Side-chain substitutions in a minibinder against a resolvase helix-turn-helix domain protein

Target, a resolvase helix-turn-helix domain protein from Candidatus Moranbacteria: MAKFKEKIKAINLRKEGLSIKEISKILGVSKSSASVWCSDVELSKKQIQKLHERMVMGGYVGRLKGANIQRKLKQERISFYNKQGKKEIEHLQKRELFIAGLALYWGEGGKRDSRARFYNSDHLIIAFIMRWFREILGVSDDRFIMYVTINQSHKERLSDIIEYWSKITKISTEQFRRPILIKSKNKKVYENHSRHYGTLCVSISRSSKLFYQIKGWLIALGESV

Starting minibinder, 63 residues: MIDEEAFERFLYGEDDDDEDNEEIIFDLDDPEDQELLDFVQEVYGLGAPELLDALRYLKRRQQ

The site comprised an arginine- and lysine-bearing loop (Gly109 to Arg115), a sheet face carrying Arg117, Tyr119, Tyr147 and Thr149, and a segment from Arg177 to Lys185 that paired with the binder's strand. Residues numbered above 100 are the target's; the rest are the binder's. All structures and effects were computed, not measured by experiment. Each variant was compared with the template, the best design up to that point.

1. Leu46Tyr + Asp53Met. Loop residue Leu46 had packed against target Arg112; Asp53, in helix 3, had formed a salt bridge with Arg117 and a backbone hydrogen bond to Tyr147. The predicted effect on affinity was highly beneficial, and this variant became the template. Tyr46 made no lasting contact, while Met53 lay against Arg117, Tyr119, Tyr147 and Cys201. The binder shifted, and its Asp17 now paired with Arg115 and Arg117. A flexible nonpolar chain probably suited the aromatic patch, although neither substitution was tested alone.

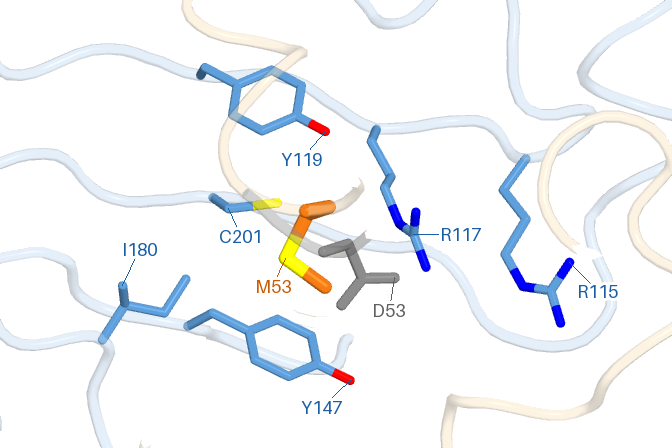
Asp53Met near Arg117, Tyr119, Tyr147 and Cys201, with the old side chain gray, the new one orange and target residues blue. The close-ups each come from a single predicted structure, whose polar contacts are dashed; the discussion ignores those that don't recur across predictions.

2. Phe10Ile + Ile24Gln. Phe10, in helix 1, had rested on target Asp113, and strand residue Ile24 had shared backbone hydrogen bonds with Pro179 and Leu181. Once these substitutions were introduced, the design was predicted to bind far more weakly. No reliable complex emerged. Losing an aromatic ring, or a β-branched residue that favors strands, could have been responsible.

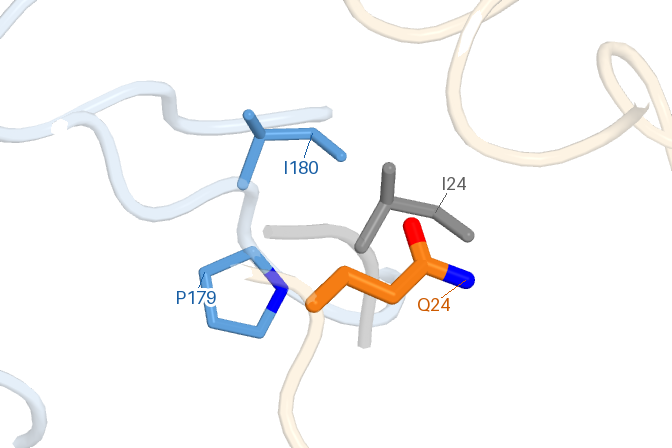
Ile24Gln beside target Pro179 and Ile180.

3. Asp27Lys + Glu50Ser. Strand residue Asp27 had paired with target Lys183; Glu50, in helix 3, had paired with Lys111 and touched Gly110 and Tyr119. The substitutions greatly weakened modelled binding, leaving the binder's position uncertain. Both removed an acid from beside a lysine, and Lys27 probably added repulsion.

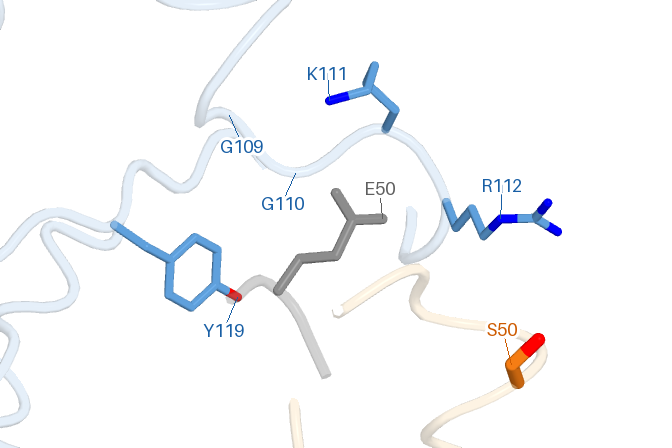
Glu50Ser near target Gly110, Lys111, Arg112 and Tyr119.

4. Glu19Gln + Leu52Val. Loop residue Glu19 had no persistent partner, whereas Leu52, in helix 3, had packed against target Thr149. The predicted effect was much weaker binding, and no dependable arrangement was found. Valine may have been too short, though losing a negative charge near this basic site could also have mattered.

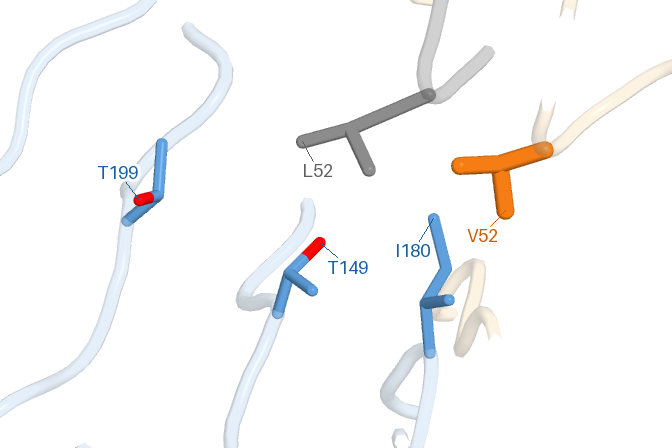
Leu52Val with target Thr149, Ile180 and Thr199.

5. Leu11Phe + Asp17Glu. Leu11, in helix 1, had touched target Arg112 and Asp113 and hydrogen-bonded to Ser114 through its backbone; loop residue Asp17 had bridged Arg115 and Arg117. The computed effect on affinity was severely detrimental, with no well-defined complex. Since charge was preserved, the bulkier ring or longer acid may have fitted poorly.

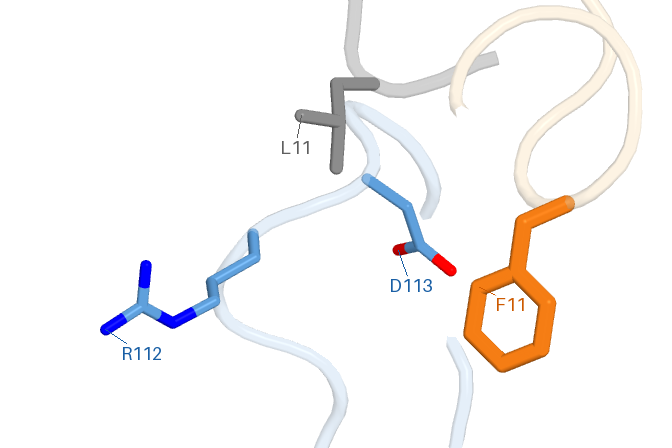
Leu11Phe beside target Arg112 and Asp113.

6. Phe10Trp + Glu22Ser + Pro49Gly + Leu52Ile. Phe10 had contacted target Asp113, and loop residue Glu22 had grazed Arg178 and Pro179; in helix 3, Pro49 had met Tyr119 and Leu52 had met Thr149. With these substitutions, the design became a tighter binder in the prediction and was adopted as the template. Trp10 added packing and a backbone hydrogen bond to Arg115, and Ile52 reached Ile180 as well as Thr149. Ser22 and Gly49 made only glancing contact. Binder Asp18 exchanged a salt bridge with Arg115 for a hydrogen bond to the Arg206 backbone. Broader packing at positions 10 and 52 plausibly helped, but the contributions could not be separated.

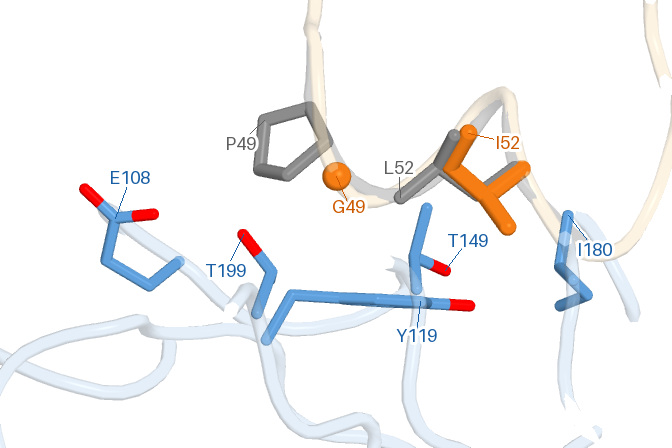
Leu52Ile and Pro49Gly near target Tyr119, Thr149 and Ile180.

7. Leu11Lys + Asn21Asp. Leu11 had packed on target Asp113 and bonded to Ser114; loop residue Asn21 had lain against Arg177 and Arg178, hydrogen-bonding to the latter's backbone. The pair weakened predicted binding. Asp21 retained its predecessor's contacts, while Lys11 kept the Ser114 bonds but left Asp113. That lost packing, or a positive charge beside a basic loop, may have outweighed a new salt bridge between binder Glu50 and Arg112.

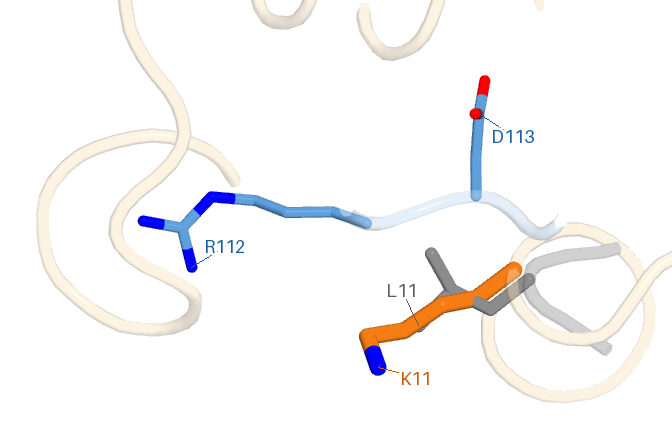
Leu11Lys beside target Arg112 and Asp113.

8. Asp18Trp + Phe26Met. Loop residue Asp18 had touched target Ile145 and Ser205 and hydrogen-bonded with Arg177 and Arg206. Strand residue Phe26 had covered Ile180 and Ile182 while pairing with the Leu181 and Lys183 backbone. Binding was expected to become far weaker, and the binder could not be placed reliably. Tryptophan could not supply aspartate's carboxylate, and methionine perhaps covered the isoleucines less well than a ring.

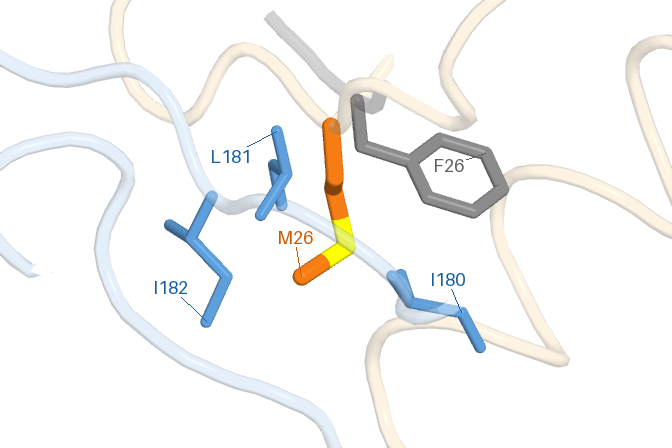
Phe26Met against target Ile180, Leu181 and Ile182.

9. Leu11Phe + Leu28Pro + Leu36Tyr + Met53Thr. Leu11 had engaged target Asp113 and Ser114, and Met53 the patch around Tyr147. Leu28, just past the strand, had touched Ile182 and Ser184 and bonded to the Lys183 backbone; Leu36, in helix 2, had no regular partner. The modelled effect on affinity was strongly detrimental. Pro28, lacking an amide hydrogen, lost the backbone bond and only brushed Lys183. Thr53 hydrogen-bonded to Arg117 and Tyr119 but gave up Tyr147 and Cys201. Phe11 reached Arg112 but lost its bond to the Ser114 backbone, and Tyr36 stayed clear. The new contacts apparently did not compensate for the lost pairing and packing.

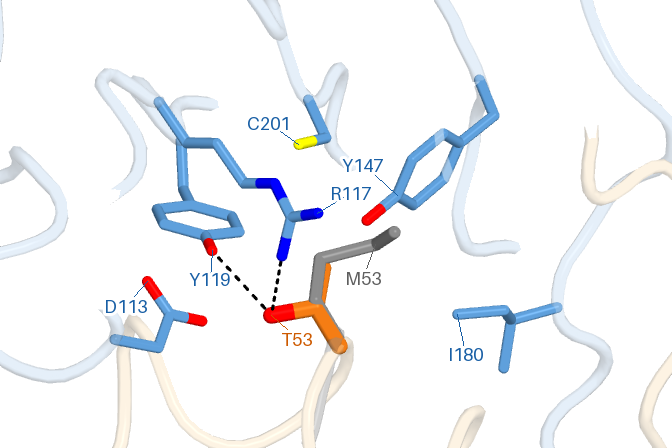
Met53Thr near target Arg117, Tyr119, Tyr147 and Cys201.

10. Leu11Phe + Phe26Leu + Leu28Pro + Met53Thr. Leu11 had met the target's Asp113 loop, Phe26 and Leu28 its Ile180 to Ser184 segment, and Met53 its tyrosine patch. Once all were replaced, the design was predicted to be a much weaker binder, without a settled position. It shared three substitutions with variant 9 and probably their costs, obscuring the role of Leu26.

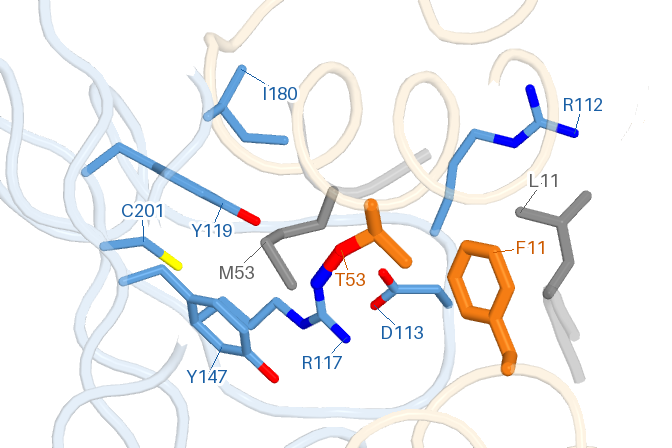
Met53Thr and Leu11Phe with target Arg112, Asp113, Arg117, Tyr119 and Tyr147.

11. Asp15Lys + Gly49Val. The backbone of loop residue Asp15 had hydrogen-bonded to target Arg115, and Gly49 had scarcely reached Tyr119. These substitutions sharply weakened computed binding. Val49 packed on Tyr119, and Lys15 lay against Asp113 and Arg115, bonding to the Asp113 backbone. However, binder Trp10 lost Arg115, and Leu11 lost its bond to the Ser114 backbone. The lysine may have disturbed helix 1, though valine could not be excluded.

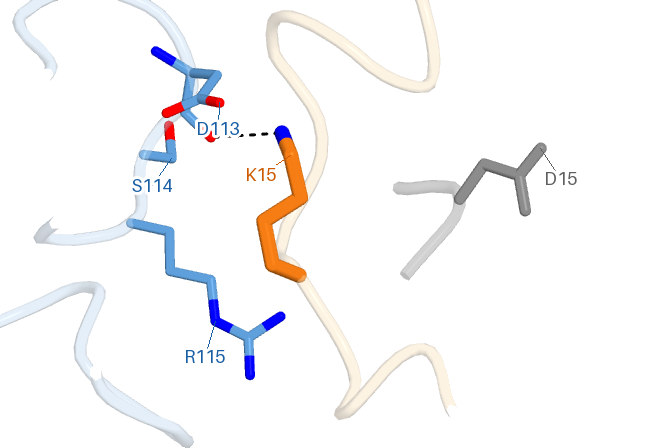
Asp15Lys beside target Asp113, Ser114 and Arg115.

12. Tyr12Trp + Gly49Leu + Glu50Arg + Ile52Val. Tyr12, in helix 1, had skimmed target Ser114 and Tyr212, and Gly49 had skimmed Tyr119. Glu50 had touched Gly110 and Tyr119 and hydrogen-bonded to the Lys111 and Arg112 backbone; Ile52 had contacted Thr149 and Ile180. The modelled result was far weaker binding, and no credible complex formed. Arg50 would have faced like charges, and Val52 again shortened a packing residue, but neither was isolated.

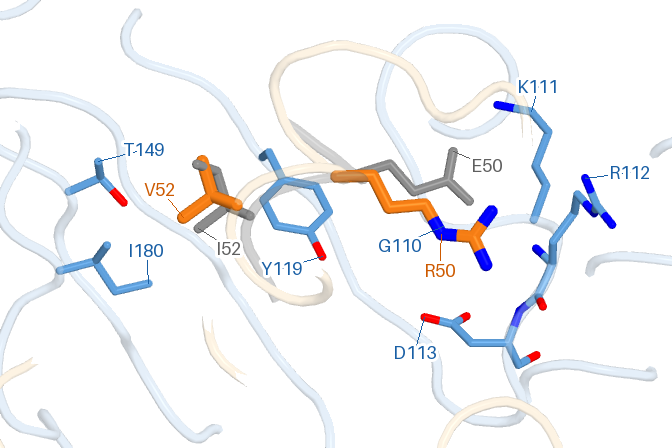
Glu50Arg and Ile52Val with target Lys111, Arg112, Tyr119, Thr149 and Ile180.

13. Phe26Ile + Leu28Met + Tyr44Ile + Met53Asn. Phe26 and Leu28 had flanked target Ile182, Tyr44 in helix 2 had leaned on Arg112, and Met53 had covered the tyrosine patch. The predicted effect on affinity was very detrimental, and the binding geometry was unresolved. Asparagine, like aspartate and threonine, may have been too short and polar at position 53, although two aromatic rings were also lost.

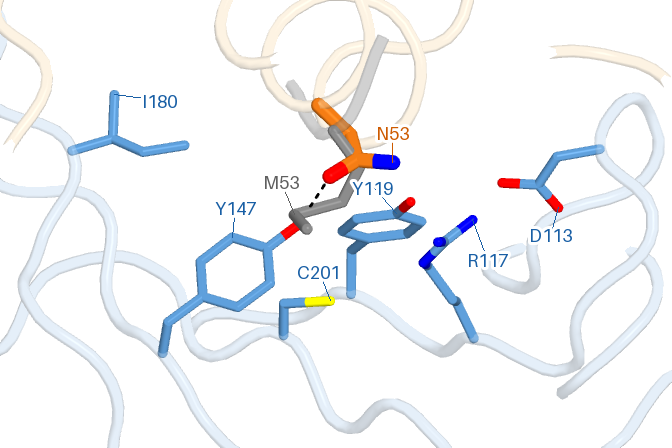
Met53Asn near target Arg117, Tyr119, Tyr147 and Cys201.

14. Asp15Leu + Glu23Phe + Asp27Asn + Glu50Gln. Loop residue Glu23 had formed a salt bridge with target Lys155 and packed on Arg178, Pro179 and Leu181. Asp15 had contacted Arg115, Asp27 had touched Lys183, and Glu50 had bonded to Lys111 and Arg112. With these replacements, the design was expected to become a far weaker binder, and no trustworthy placement resulted. Removing four acids probably eroded its attraction to the basic site.

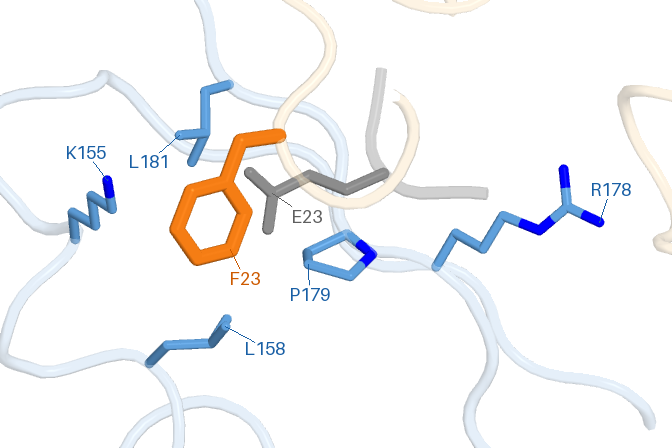
Glu23Phe near target Lys155, Arg178, Pro179 and Leu181.

15. Asp18Glu + Phe26Leu. Asp18 had contacted target Ile145, Arg177, Ser205 and Arg206, and Phe26 had covered Ile180 and Ile182. The pair greatly weakened predicted binding. Leu26 kept the packing partners and backbone bonds, but Glu18 held no consistent contact, and binder Glu23 and Ile24 lost their hold on Pro179. The longer acid probably did not fit, although the smaller Leu26 may have contributed.

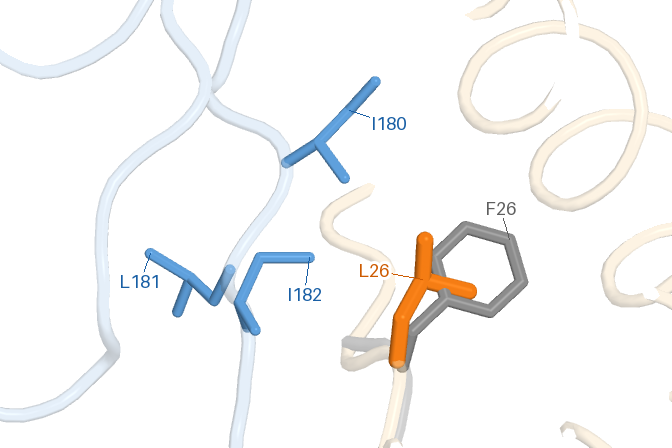
Phe26Leu against target Ile180, Leu181 and Ile182.

The best design was variant 6, carrying Phe10Trp + Glu22Ser + Leu46Tyr + Pro49Gly + Leu52Ile + Asp53Met. Its interface was modelled with confidence, and it was predicted to bind far better than the starting design.

Final sequence: MIDEEAFERWLYGEDDDDEDNSEIIFDLDDPEDQELLDFVQEVYGYGAGELIMALRYLKRRQQ

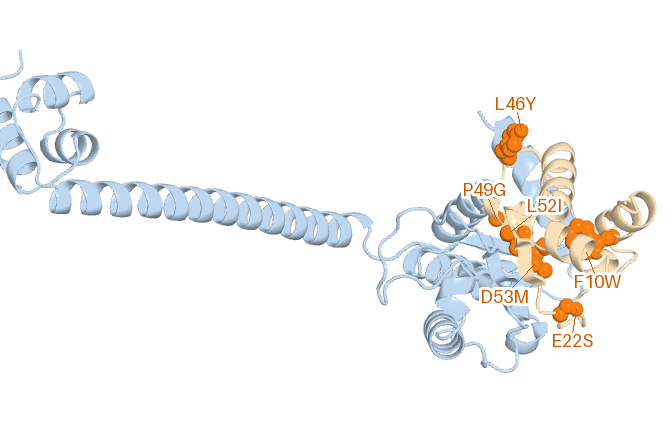
The final complex, with the target pale blue, the binder pale orange and side chains differing from the start as orange spheres.

The predictions favored a binder whose residues 24 to 28 paired with the backbone of target Pro179 to Lys183, with Phe26 and Leu28 covering the isoleucines there. In helix 3 they favored a long nonpolar side chain, Met53, against Tyr119, Tyr147 and Cys201, and Ile52 against Thr149 and Ile180. In helix 1, a large aromatic at position 10 and leucine at 11 held the Asp113 to Arg115 loop. Acids complemented the basic surroundings: Asp17 at Arg115 and Arg117, the short Asp18 at Arg206, Glu23 at Lys155, Asp27 at Lys183, and Glu50 at Lys111 and Arg112.

Because substitutions always came in groups, these preferences remained inferences. The predictions argued against removing or reversing those negative charges, lengthening Asp17 or Asp18, and replacing Leu11 or Phe26. They also disfavored proline at 28, valine or leucine at 49, valine at 52, and short polar side chains at 53.